The target is a DUF934 domain-containing protein from an unclassified Thiomonas, and the sequence shown may be one domain of it. The binder is a nanobody, a single antibody domain that usually reaches its target through three loops, CDR1, CDR2 and CDR3. Both chains are numbered sequentially as shown.

Target sequence: MKFIDSSRDPWVAHDPAAQQAGQAPAYALLALQDWLGLERSQRQQLSRGSRVGLVLPNDFEVEALEAELPALALLALQFPKWTDGRAYTQARLLRLRYRFAGELRATGQVLVDMLLPLARSGFDSAQLREDQDPLAARRALEFFPGHYQADARQPLQRPAGLAWAALAEAA

The site is built around the target's loop from S6 to Q20, which offers exposed backbone, the charges of R8 and D9, and the nonpolar V12 and A13. Beside it, L29, L30, A31 and V55 form a greasy patch on neighboring strands. Q78, G108, Q109 and E130 add polar groups at the edges.

Starting binder: QVQLQESGGGLVQPGGSLRLSCAASGSVSSITQMGWYRQPPGKQREWVATIFSSGRTKYADSVKGRFAISRDNAKNTVYLQMNDLKPEDTAVYYCNAYWSGRFSWGQGTQVTVSS

Folding the sequences together gives this model.
């Protein structure tokens, strides 16, 4: 698992109304409702010209996106409060049930203390809250070397998906 | 909650310059990107430029070398310096912000380039 460095992150927040001959960013991040408001041909056109990511509300039932998942490269899941567990459930479903292979990103009120549970839920990356110490984040990840391997270079489904499959069955 | 207010639009001759401003208020420390879009007459909105909290910038090909996006952190304000303006740059220019996993948009400012 990695934390987002804005000097290297390619994802640009994108206006979904930009469907004409104007250029879209190569990595376009959209609000879910803006994506869903597009005609299917417009979604296909955007996906041909750009890698597409969506920001999902944490109360959105992810099964409604099943047919869209092959066209998406990133899902940013929201933590409005650090104590809100709904995005962990979304991540588990996306990895285990729907086999989403793209990047899962934690956004919102993301604390260093959440990095290990996030990795176990199948997240690849986190946008830490502005007041969080990057050095503390690095140290937290060093205690679990398997998570680094899953985060950086591999589909997270292998190590984190297996762990969450066992936990999901127990719940 | 992040609110955005654009200003600085107006009428300018081809070859001229304008600087747009976008002032952010509210939860400004949580903003990780700000950017500009434009909507030409009778066309859909198109991406112009983005600035990241790191200071990194990206531009649409149509404006590279003519437009420069910058930020004044003390004022929580993003600027779009538009040089060598052309009639096809005529549009309503909108500011946006990405903050804490959410999007905010401004109301727009009109730029008209005509001889």
């Amino acid at each position: 698992m990695k934390f987002i460095d804005s000097s290297r992150d390619p994802w640009v927040a994108h206006d979904p109304a930009a469907q004409q001959a104007g250029q879209a960013p190569a990595y376009a991040l959209l609000a879910l409702q803006d994506w869903l408001g597009l005609e299917r041909s417009q979604r296909q056109q955007l996906s041909r010209g750009s890698r597409v990511g969506l920001v999902l509300p944490n109360d959105f039932e992810v099964e409604a996106l099943e047919a869209e998942l092959p066209a998406l490269a990133l899902l940013a899941l929201q933590f409005p409060k650090w104590t809100d567990g709904r995005a962990y459930t979304q991540a588990r479903l996306l990895r285990l049930r729907y086999r989403f292979a793209g990047e899962l990103r934690a956004t919102g009120q993301v604390l260093v203390d959440m990095l290990l549970p996030l990795a176990r839920s199948g997240f690849d990356s986190a946008q830490l809250r502005e007041d969080q110490d990057p050095l503390a984040a690095r140290r937290a990840l060093e205690f679990f070397p398997g998570h680094y391997q899953a985060d950086a270079r591999q589909p997270l489904q292998r190590p984190a998906g297996l762990a969450w499959a066992a936990l999901a069955e127990a719940a | 909650q992040v609110q955005l207010q654009e200003s600085g639009g107006g009428l300018v001759q081809p070859g001229g310059s304008l600087r747009l401003s976008c002032a952010a208020s509210g939860s400004v420390s949580s903003i990780t990107q700000m950017g500009w879009y434009r909507q030409p007459p009778g066309k859909q909105r198109e991406w112009v430029a983005t600035i990241f909290s790191s200071g990194r910038t990206k531009y649409a090909d149509s404006v590279k070398g003519r437009f420069a996006i910058s930020r004044d952190n003390a004022k929580n304000t993003v600027y779009l310096q538009m040089n060598d303006l052309k009639p096809e740059d005529t549009a309503v220019y909108y500011c946006n912000a990405y903050w804490s996993g959410r999007f905010s948009w401004g109301q727009g400012t009109q730029v008209t380039v005509s001889s």

In this binder, Q33 (CDR1) hydrogen-bonds to the backbone of target W11 and A13, R56 (CDR2) holds the S6–D9 stretch, and Y98 and F103 (CDR3) cover the greasy patch. Structures and binding effects alike are computed by a model, not measured at the bench. Each variant is compared with the baseline, the best design so far.

The first variant carries S30->A in CDR1 and S100->E in CDR3. Predicted binding is stronger, and both edits enter the baseline. S30 has no steady target contact, and neither does A30. S100 only grazes target G108, whereas E100 hydrogen-bonds to Q109, probably because the longer, polar side chain reaches farther. The contacts point to E100, but the edits are not separated.

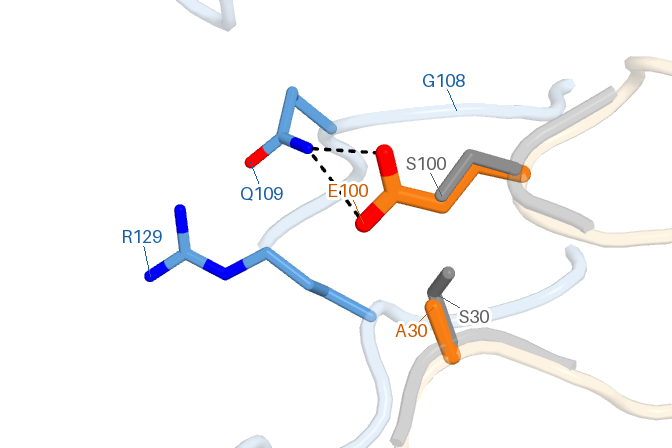
S30->A and S100->E, with the old side chains gray, the new ones orange and target residues G108, Q109 and R129 blue. Only one of the repeated predictions is pictured each time, with dashes for its possible hydrogen bonds; a bond that most other predictions lack is treated as absent in the text.

Next come R102->G and F103->Y, neighbors in CDR3. The pair scores far below the baseline, which stays as it is. R102 has only light contact with target Q78 and P80, but F103 lies against A13, L30, A31 and V55. The model finds no reliable placement for the variant, so its new contacts cannot be read. Tyrosine's added hydroxyl may suit this nonpolar patch poorly.

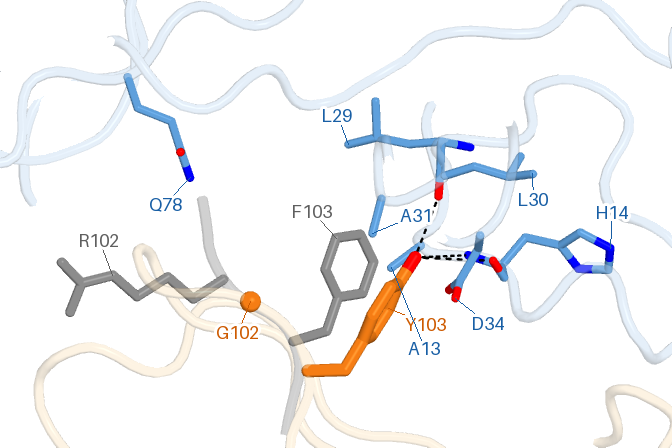
R102->G and F103->Y, drawn with target residues including A13, L30, A31 and Q78.

Q33->L in CDR1 is paired with S53->E in CDR2. The variant is predicted to diminish binding by a large margin and is set aside. In the baseline, Q33 hydrogen-bonds to the backbone of W11 and A13 and rests on V12, while S53 hydrogen-bonds to S6. With the edits, the modelled complex loses its dependable pose. Losing glutamine's polar amide is a likely part of the cost.

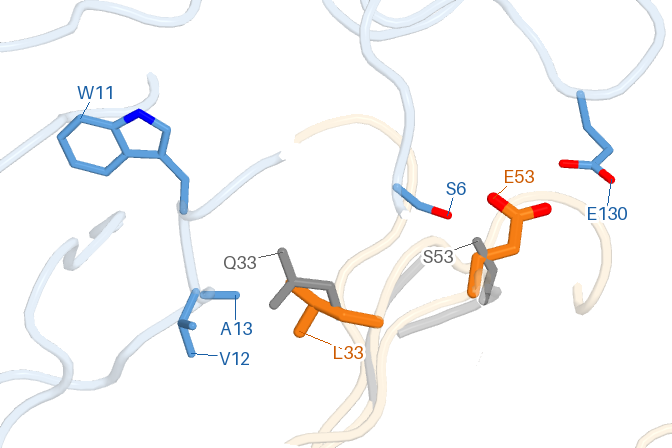
Q33->L and S53->E, laid onto the earlier design's pose, near target residues W11, A13, S6 and E130.

Two adjacent CDR2 edits follow, F52->W and S53->K. Together they are predicted to boost binding, and both are kept. F52 touches the target only lightly; W52 sits firmly against S6 and V12, plausibly because its ring system is larger. K53 gives up the hydrogen bond to S6 and lies loosely near S6 and E130. Elsewhere, Q33 now meets A13, W47 meets V12, and N96 hydrogen-bonds to the backbone of A13.

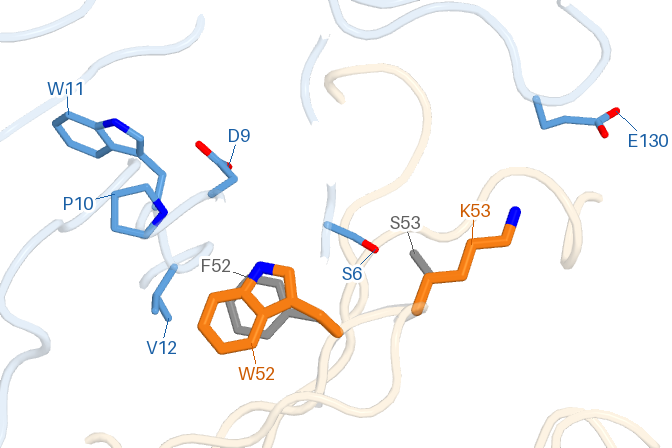
F52->W and S53->K, with target residues S6, V12 and E130 among those drawn.

T32->S in CDR1 is tried with R102->K in CDR3. Predicted binding is far stronger, and the pair joins the baseline. Yet neither new residue has a steady target contact, and the old ones had only light ones, T32 with Q127 and R102 with Q78 and P80. Elsewhere, K53 now forms a salt bridge with E130, while R45 loses a backbone pairing with A18. These contacts do not fully explain so large a gain.

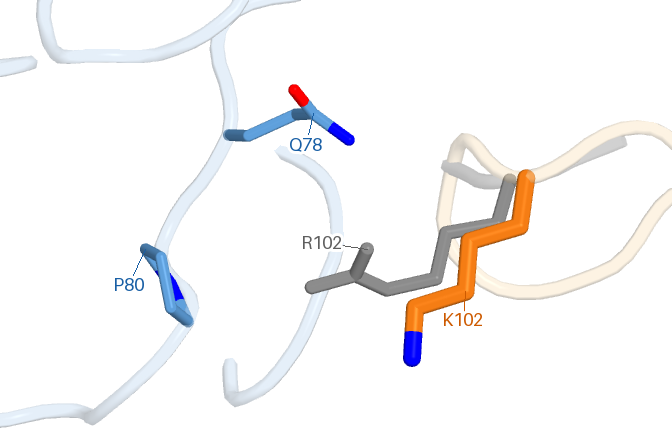
R102->K beside target residues Q78 and P80.

The next variant makes two CDR2 edits, T50->S and R56->A. It scores far below the baseline and is dropped. T50 rests on target V12; R56 hydrogen-bonds to the backbone of S7 and D9 and lies along S7 and R8. No trustworthy pose remains. Alanine is too short and nonpolar to replace arginine's contacts, which probably matters, though T50->S may contribute.

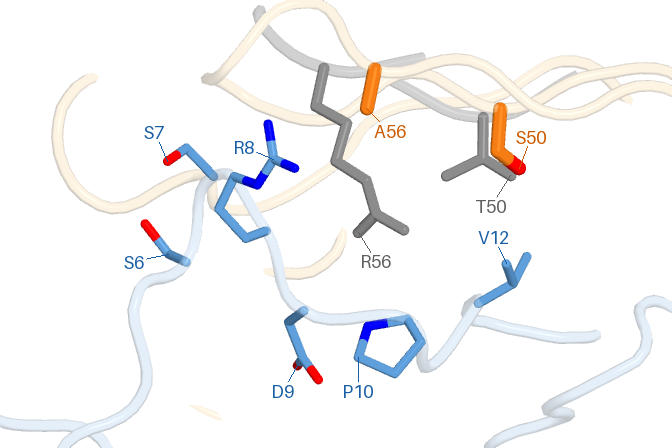
T50->S and R56->A, with target residues S7, R8, D9 and V12 among those drawn.

Q33->F and W52->I are tested together. Binding is predicted to be far weaker, so the baseline is unchanged. Q33 serves the backbone of W11 and A13, and W52 covers S6 and V12. The model cannot place this variant with confidence. Phenylalanine, like leucine before it, lacks the amide that glutamine offers here, and isoleucine is smaller than tryptophan; either could hurt.

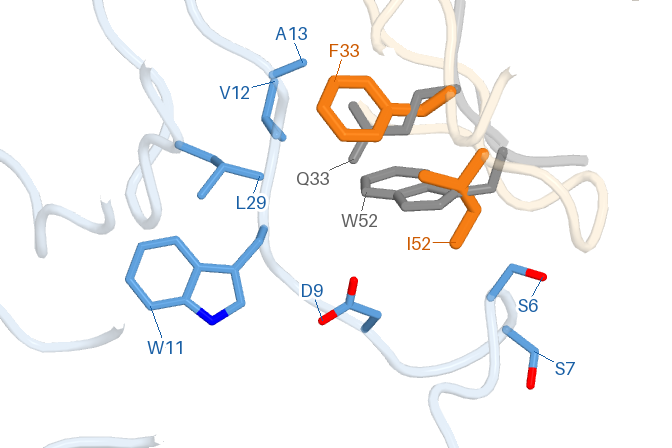
Q33->F and W52->I, laid onto the earlier design's pose, near target residues S6, W11, V12 and A13.

In CDR3, N96->R is combined with F103->Y. The result scores far below the baseline, and neither edit is kept. N96 hydrogen-bonds to the backbone of A13, and F103 fills the patch of A13, L29, L30, A31 and V55. Again the pose is unreliable. Tyrosine at 103 now fares badly with two different partners, which fits a dislike of added polarity there without proving it.

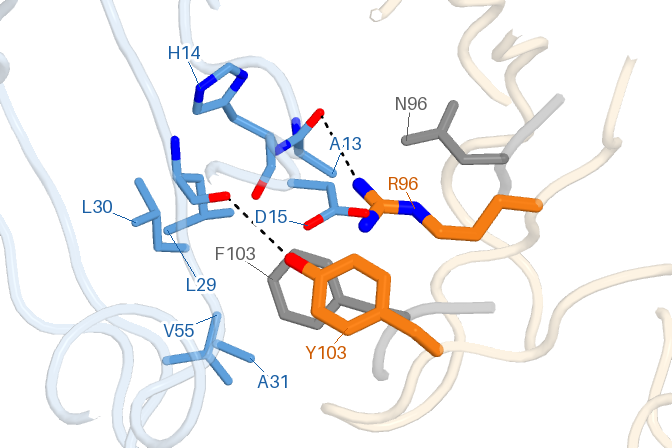
N96->R and F103->Y, with target residues A13, L29, L30 and V55 among those drawn.

R56->Y and K58->R both fall in CDR2. Predicted binding is weaker, and the baseline holds. Y56 still rests on S7 but loses contact with R8 and the hydrogen bonds to the backbone of S7 and D9; R58 keeps the same light touch on P10 as K58. S54 gains a hydrogen bond to S6, while G101 loses its backbone hydrogen bond to Q78. Tyrosine probably cannot replace arginine's several polar contacts.

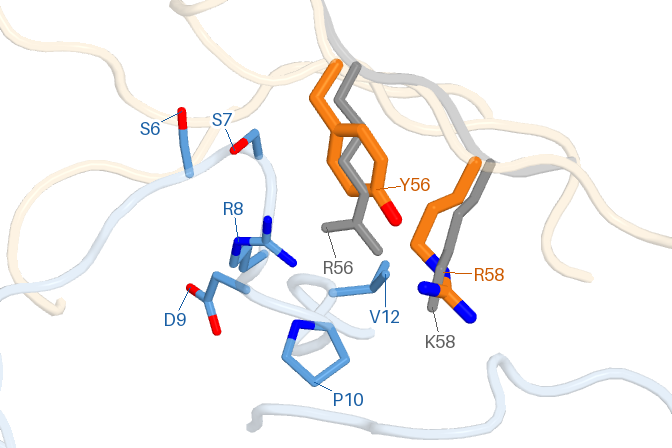
R56->Y and K58->R, near target residues S7, R8, D9 and P10.

The following variant joins S54->I in CDR2 to F103->H in CDR3. It is predicted to diminish binding greatly and goes no further. S54 hydrogen-bonds to the backbone of S6 and touches S7, a polar role that isoleucine's side chain cannot fill. F103 covers the greasy patch, where histidine is more polar. Either change may contribute to the loss of a dependable pose.

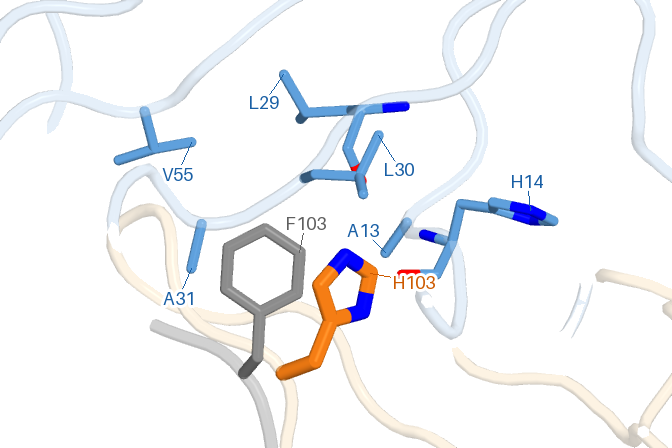
F103->H, laid onto the earlier design's pose, with target residues A13, L29, L30, A31 and V55 among those drawn.

T50->W is paired with W52->Y, both in CDR2. This variant scores far below the baseline, which remains in place. T50 and W52 both lie against V12, and W52 also meets S6. No new contacts can be read with confidence. Tryptophan is much bulkier than threonine, so crowding at 50 is one plausible cause.

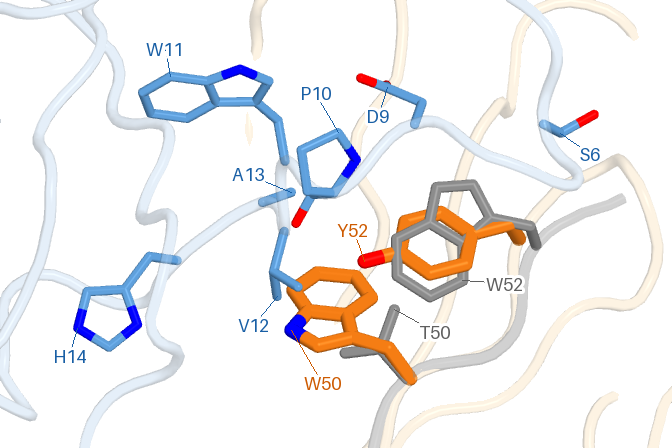
T50->W and W52->Y, laid onto the earlier design's pose, near target residues S6 and V12.

W52->G in CDR2 goes with Y98->W in CDR3. Predicted binding is weaker, and both edits are left out. G52 has no steady contact, while W98 keeps A13, L29 and V55 and adds L30 and A31. The pose shifts: K58 meets V12, E100 gains a backbone hydrogen bond to Q78, and F103 meets H14, but Q33 loses its bond to W11 and Y37 loses those to A13 and H14. The wider contact of W98 apparently does not repay these losses.

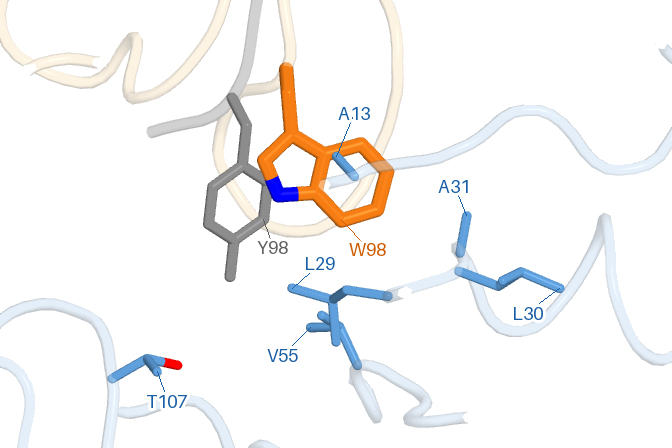
Y98->W, with target residues A13, L29, L30, A31 and V55 among those drawn.

CDR3 then takes E100->G and F103->L. The variant is predicted to bind far more weakly, and the baseline stands. E100 hydrogen-bonds to Q109, which glycine, having no side chain, cannot do. F103 spans the greasy patch; leucine is nonpolar too but lacks the aromatic ring. The model offers no firm pose to tell the two effects apart.

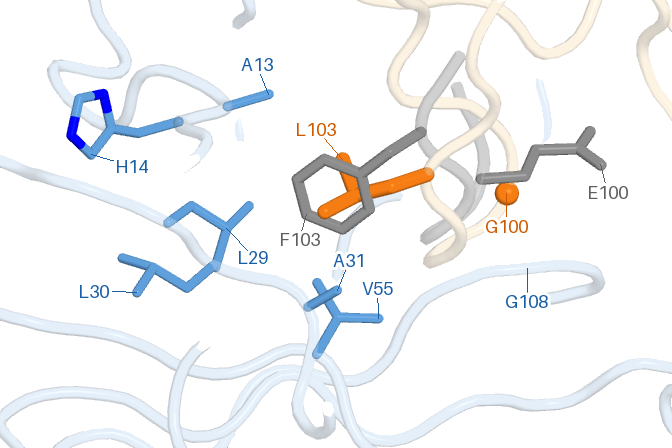
E100->G and F103->L, with target residues A13, L29, L30, V55 and G108 among those drawn.

G101->M and F103->W are again CDR3 neighbors. The pair scores far below the baseline and is not adopted. G101 makes a backbone hydrogen bond to Q78, and F103 lies in the patch around L29 and V55. The modelled pose is not dependable. Both new side chains are larger than the old, so crowding is a reasonable suspicion.

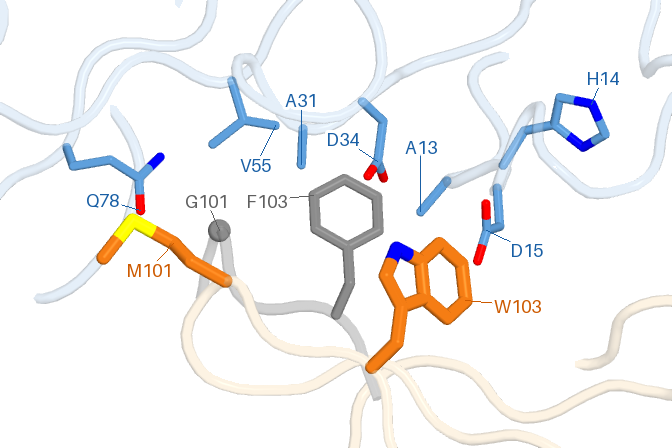
G101->M and F103->W, with target residues A13, A31, V55 and Q78 among those drawn.

Q33->Y in CDR1 is combined with R56->K in CDR2. Predicted binding is far weaker, and the baseline does not move. Q33 and R56 both hydrogen-bond to target backbone, at W11 and A13 and at S7 and D9. The pose becomes unreliable even though tyrosine can hydrogen-bond and lysine keeps the positive charge. Those general features seem insufficient to replace glutamine and arginine, at least in combination.

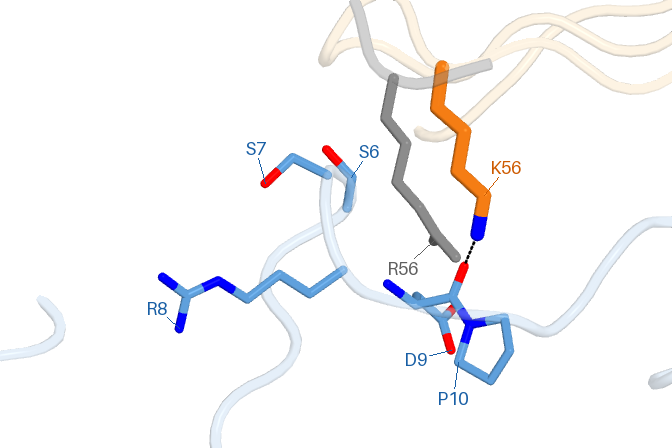
R56->K, with target residues S7, R8 and D9 among those drawn.

K53->S in CDR2 and E100->N in CDR3 come next. The variant scores below the baseline and is not kept. K53 has a salt bridge with E130; S53 has no charge to make one and only brushes S6. E100 bonds to Q109, while N100 turns to G108, touching it and hydrogen-bonding to its backbone. The lost charge pairing is a likely cost, but the edits are not separated.

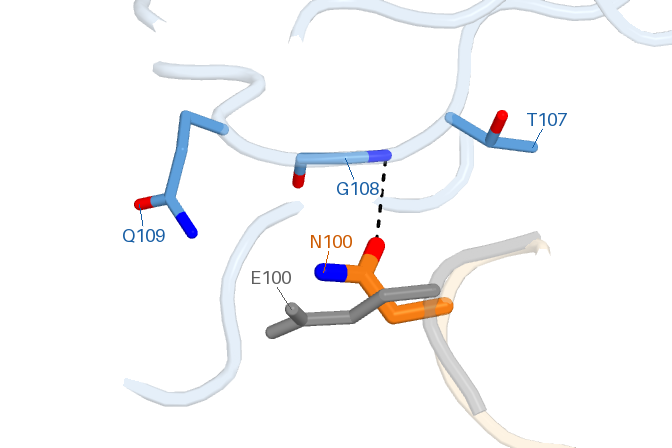
E100->N near target residues T107, G108 and Q109.

Q33->W is tried with R56->I. Binding is predicted to be far weaker, and the baseline is retained. Q33 holds the backbone of W11 and A13, and R56 that of S7 and D9. The complex has no reliable pose. Tryptophan is far larger than glutamine, and isoleucine brings neither charge nor hydrogen bonding, so both sites may suffer.

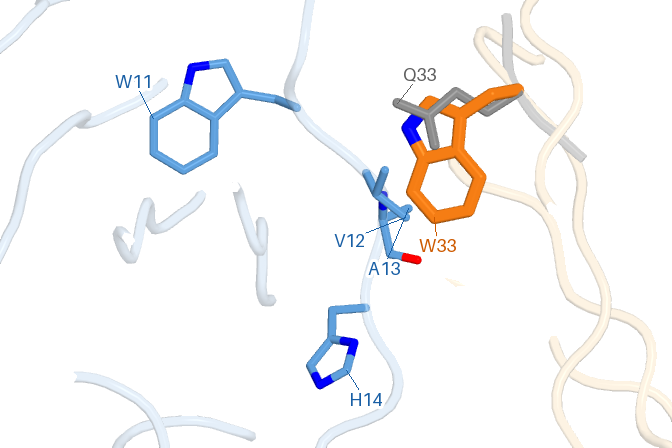
Q33->W, laid onto the earlier design's pose, near target residues W11, V12, A13 and H14.

Y98->F and E100->S are both in CDR3. Together they score far below the baseline, which is unchanged. F98 keeps Y98's contacts with A13, L29 and V55. S100 loses the bond to Q109, probably because it is shorter, and only skims Q78. F103 gains H14 and D15, but Y37 loses its bond to the backbone of A13 and its contact with H14, and R45 loses A17. The contacts do not fully explain the size of the drop.

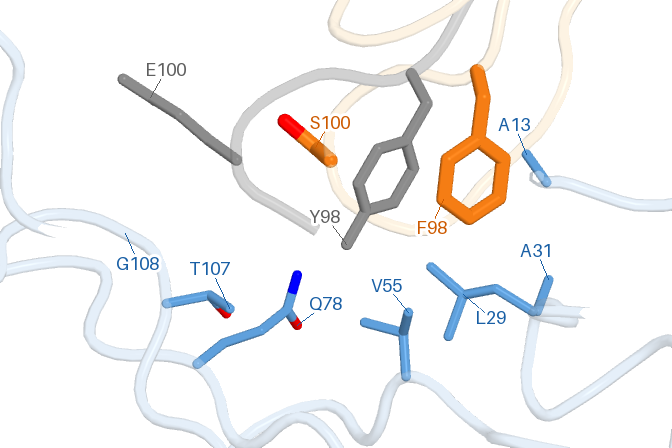
Y98->F and E100->S, with target residues A13, L29, V55, Q78 and G108 among those drawn.

The best design overall is therefore the baseline set by T32->S and R102->K, which also carries S30->A, S100->E, F52->W and S53->K. Its predicted binding is far stronger than the starting binder's.

Final binder: QVQLQESGGGLVQPGGSLRLSCAASGSVSAISQMGWYRQPPGKQREWVATIWKSGRTKYADSVKGRFAISRDNAKNTVYLQMNDLKPEDTAVYYCNAYWEGKFSWGQGTQVTVSS

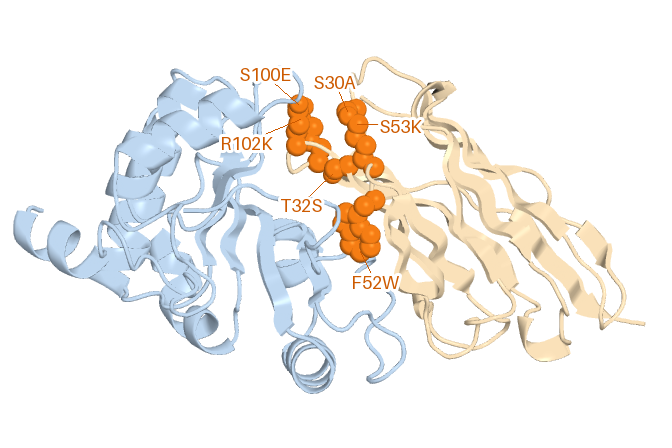
The whole final complex, target pale blue and binder pale orange, with the side chains that differ from the start as orange spheres.

What this target wants, as far as the predictions go, is a polar grip on its S6–D15 loop beside a nonpolar aromatic on its greasy patch. At 103 they favor phenylalanine: tyrosine, histidine, leucine and tryptophan all fare far worse, though always with a partner edit. At 33 they favor glutamine, whose amide reaches the backbone of W11 and A13, over leucine or any aromatic tried. At 56 they favor arginine; lysine's charge alone does not rescue its variant. Position 52 seems to want tryptophan against S6 and V12, and 53 a lysine facing E130. At 100, glutamate reaching Q109 is preferred to glycine, asparagine or serine. Tyrosine at 98 and threonine at 50 are best left alone, though for 98 the contacts do not say why. Extra bulk at G101, and losing the polar side chains of S54 or N96, look risky, each on a single paired test. Since every edit is tested in a pair, these preferences are leads, not isolated effects.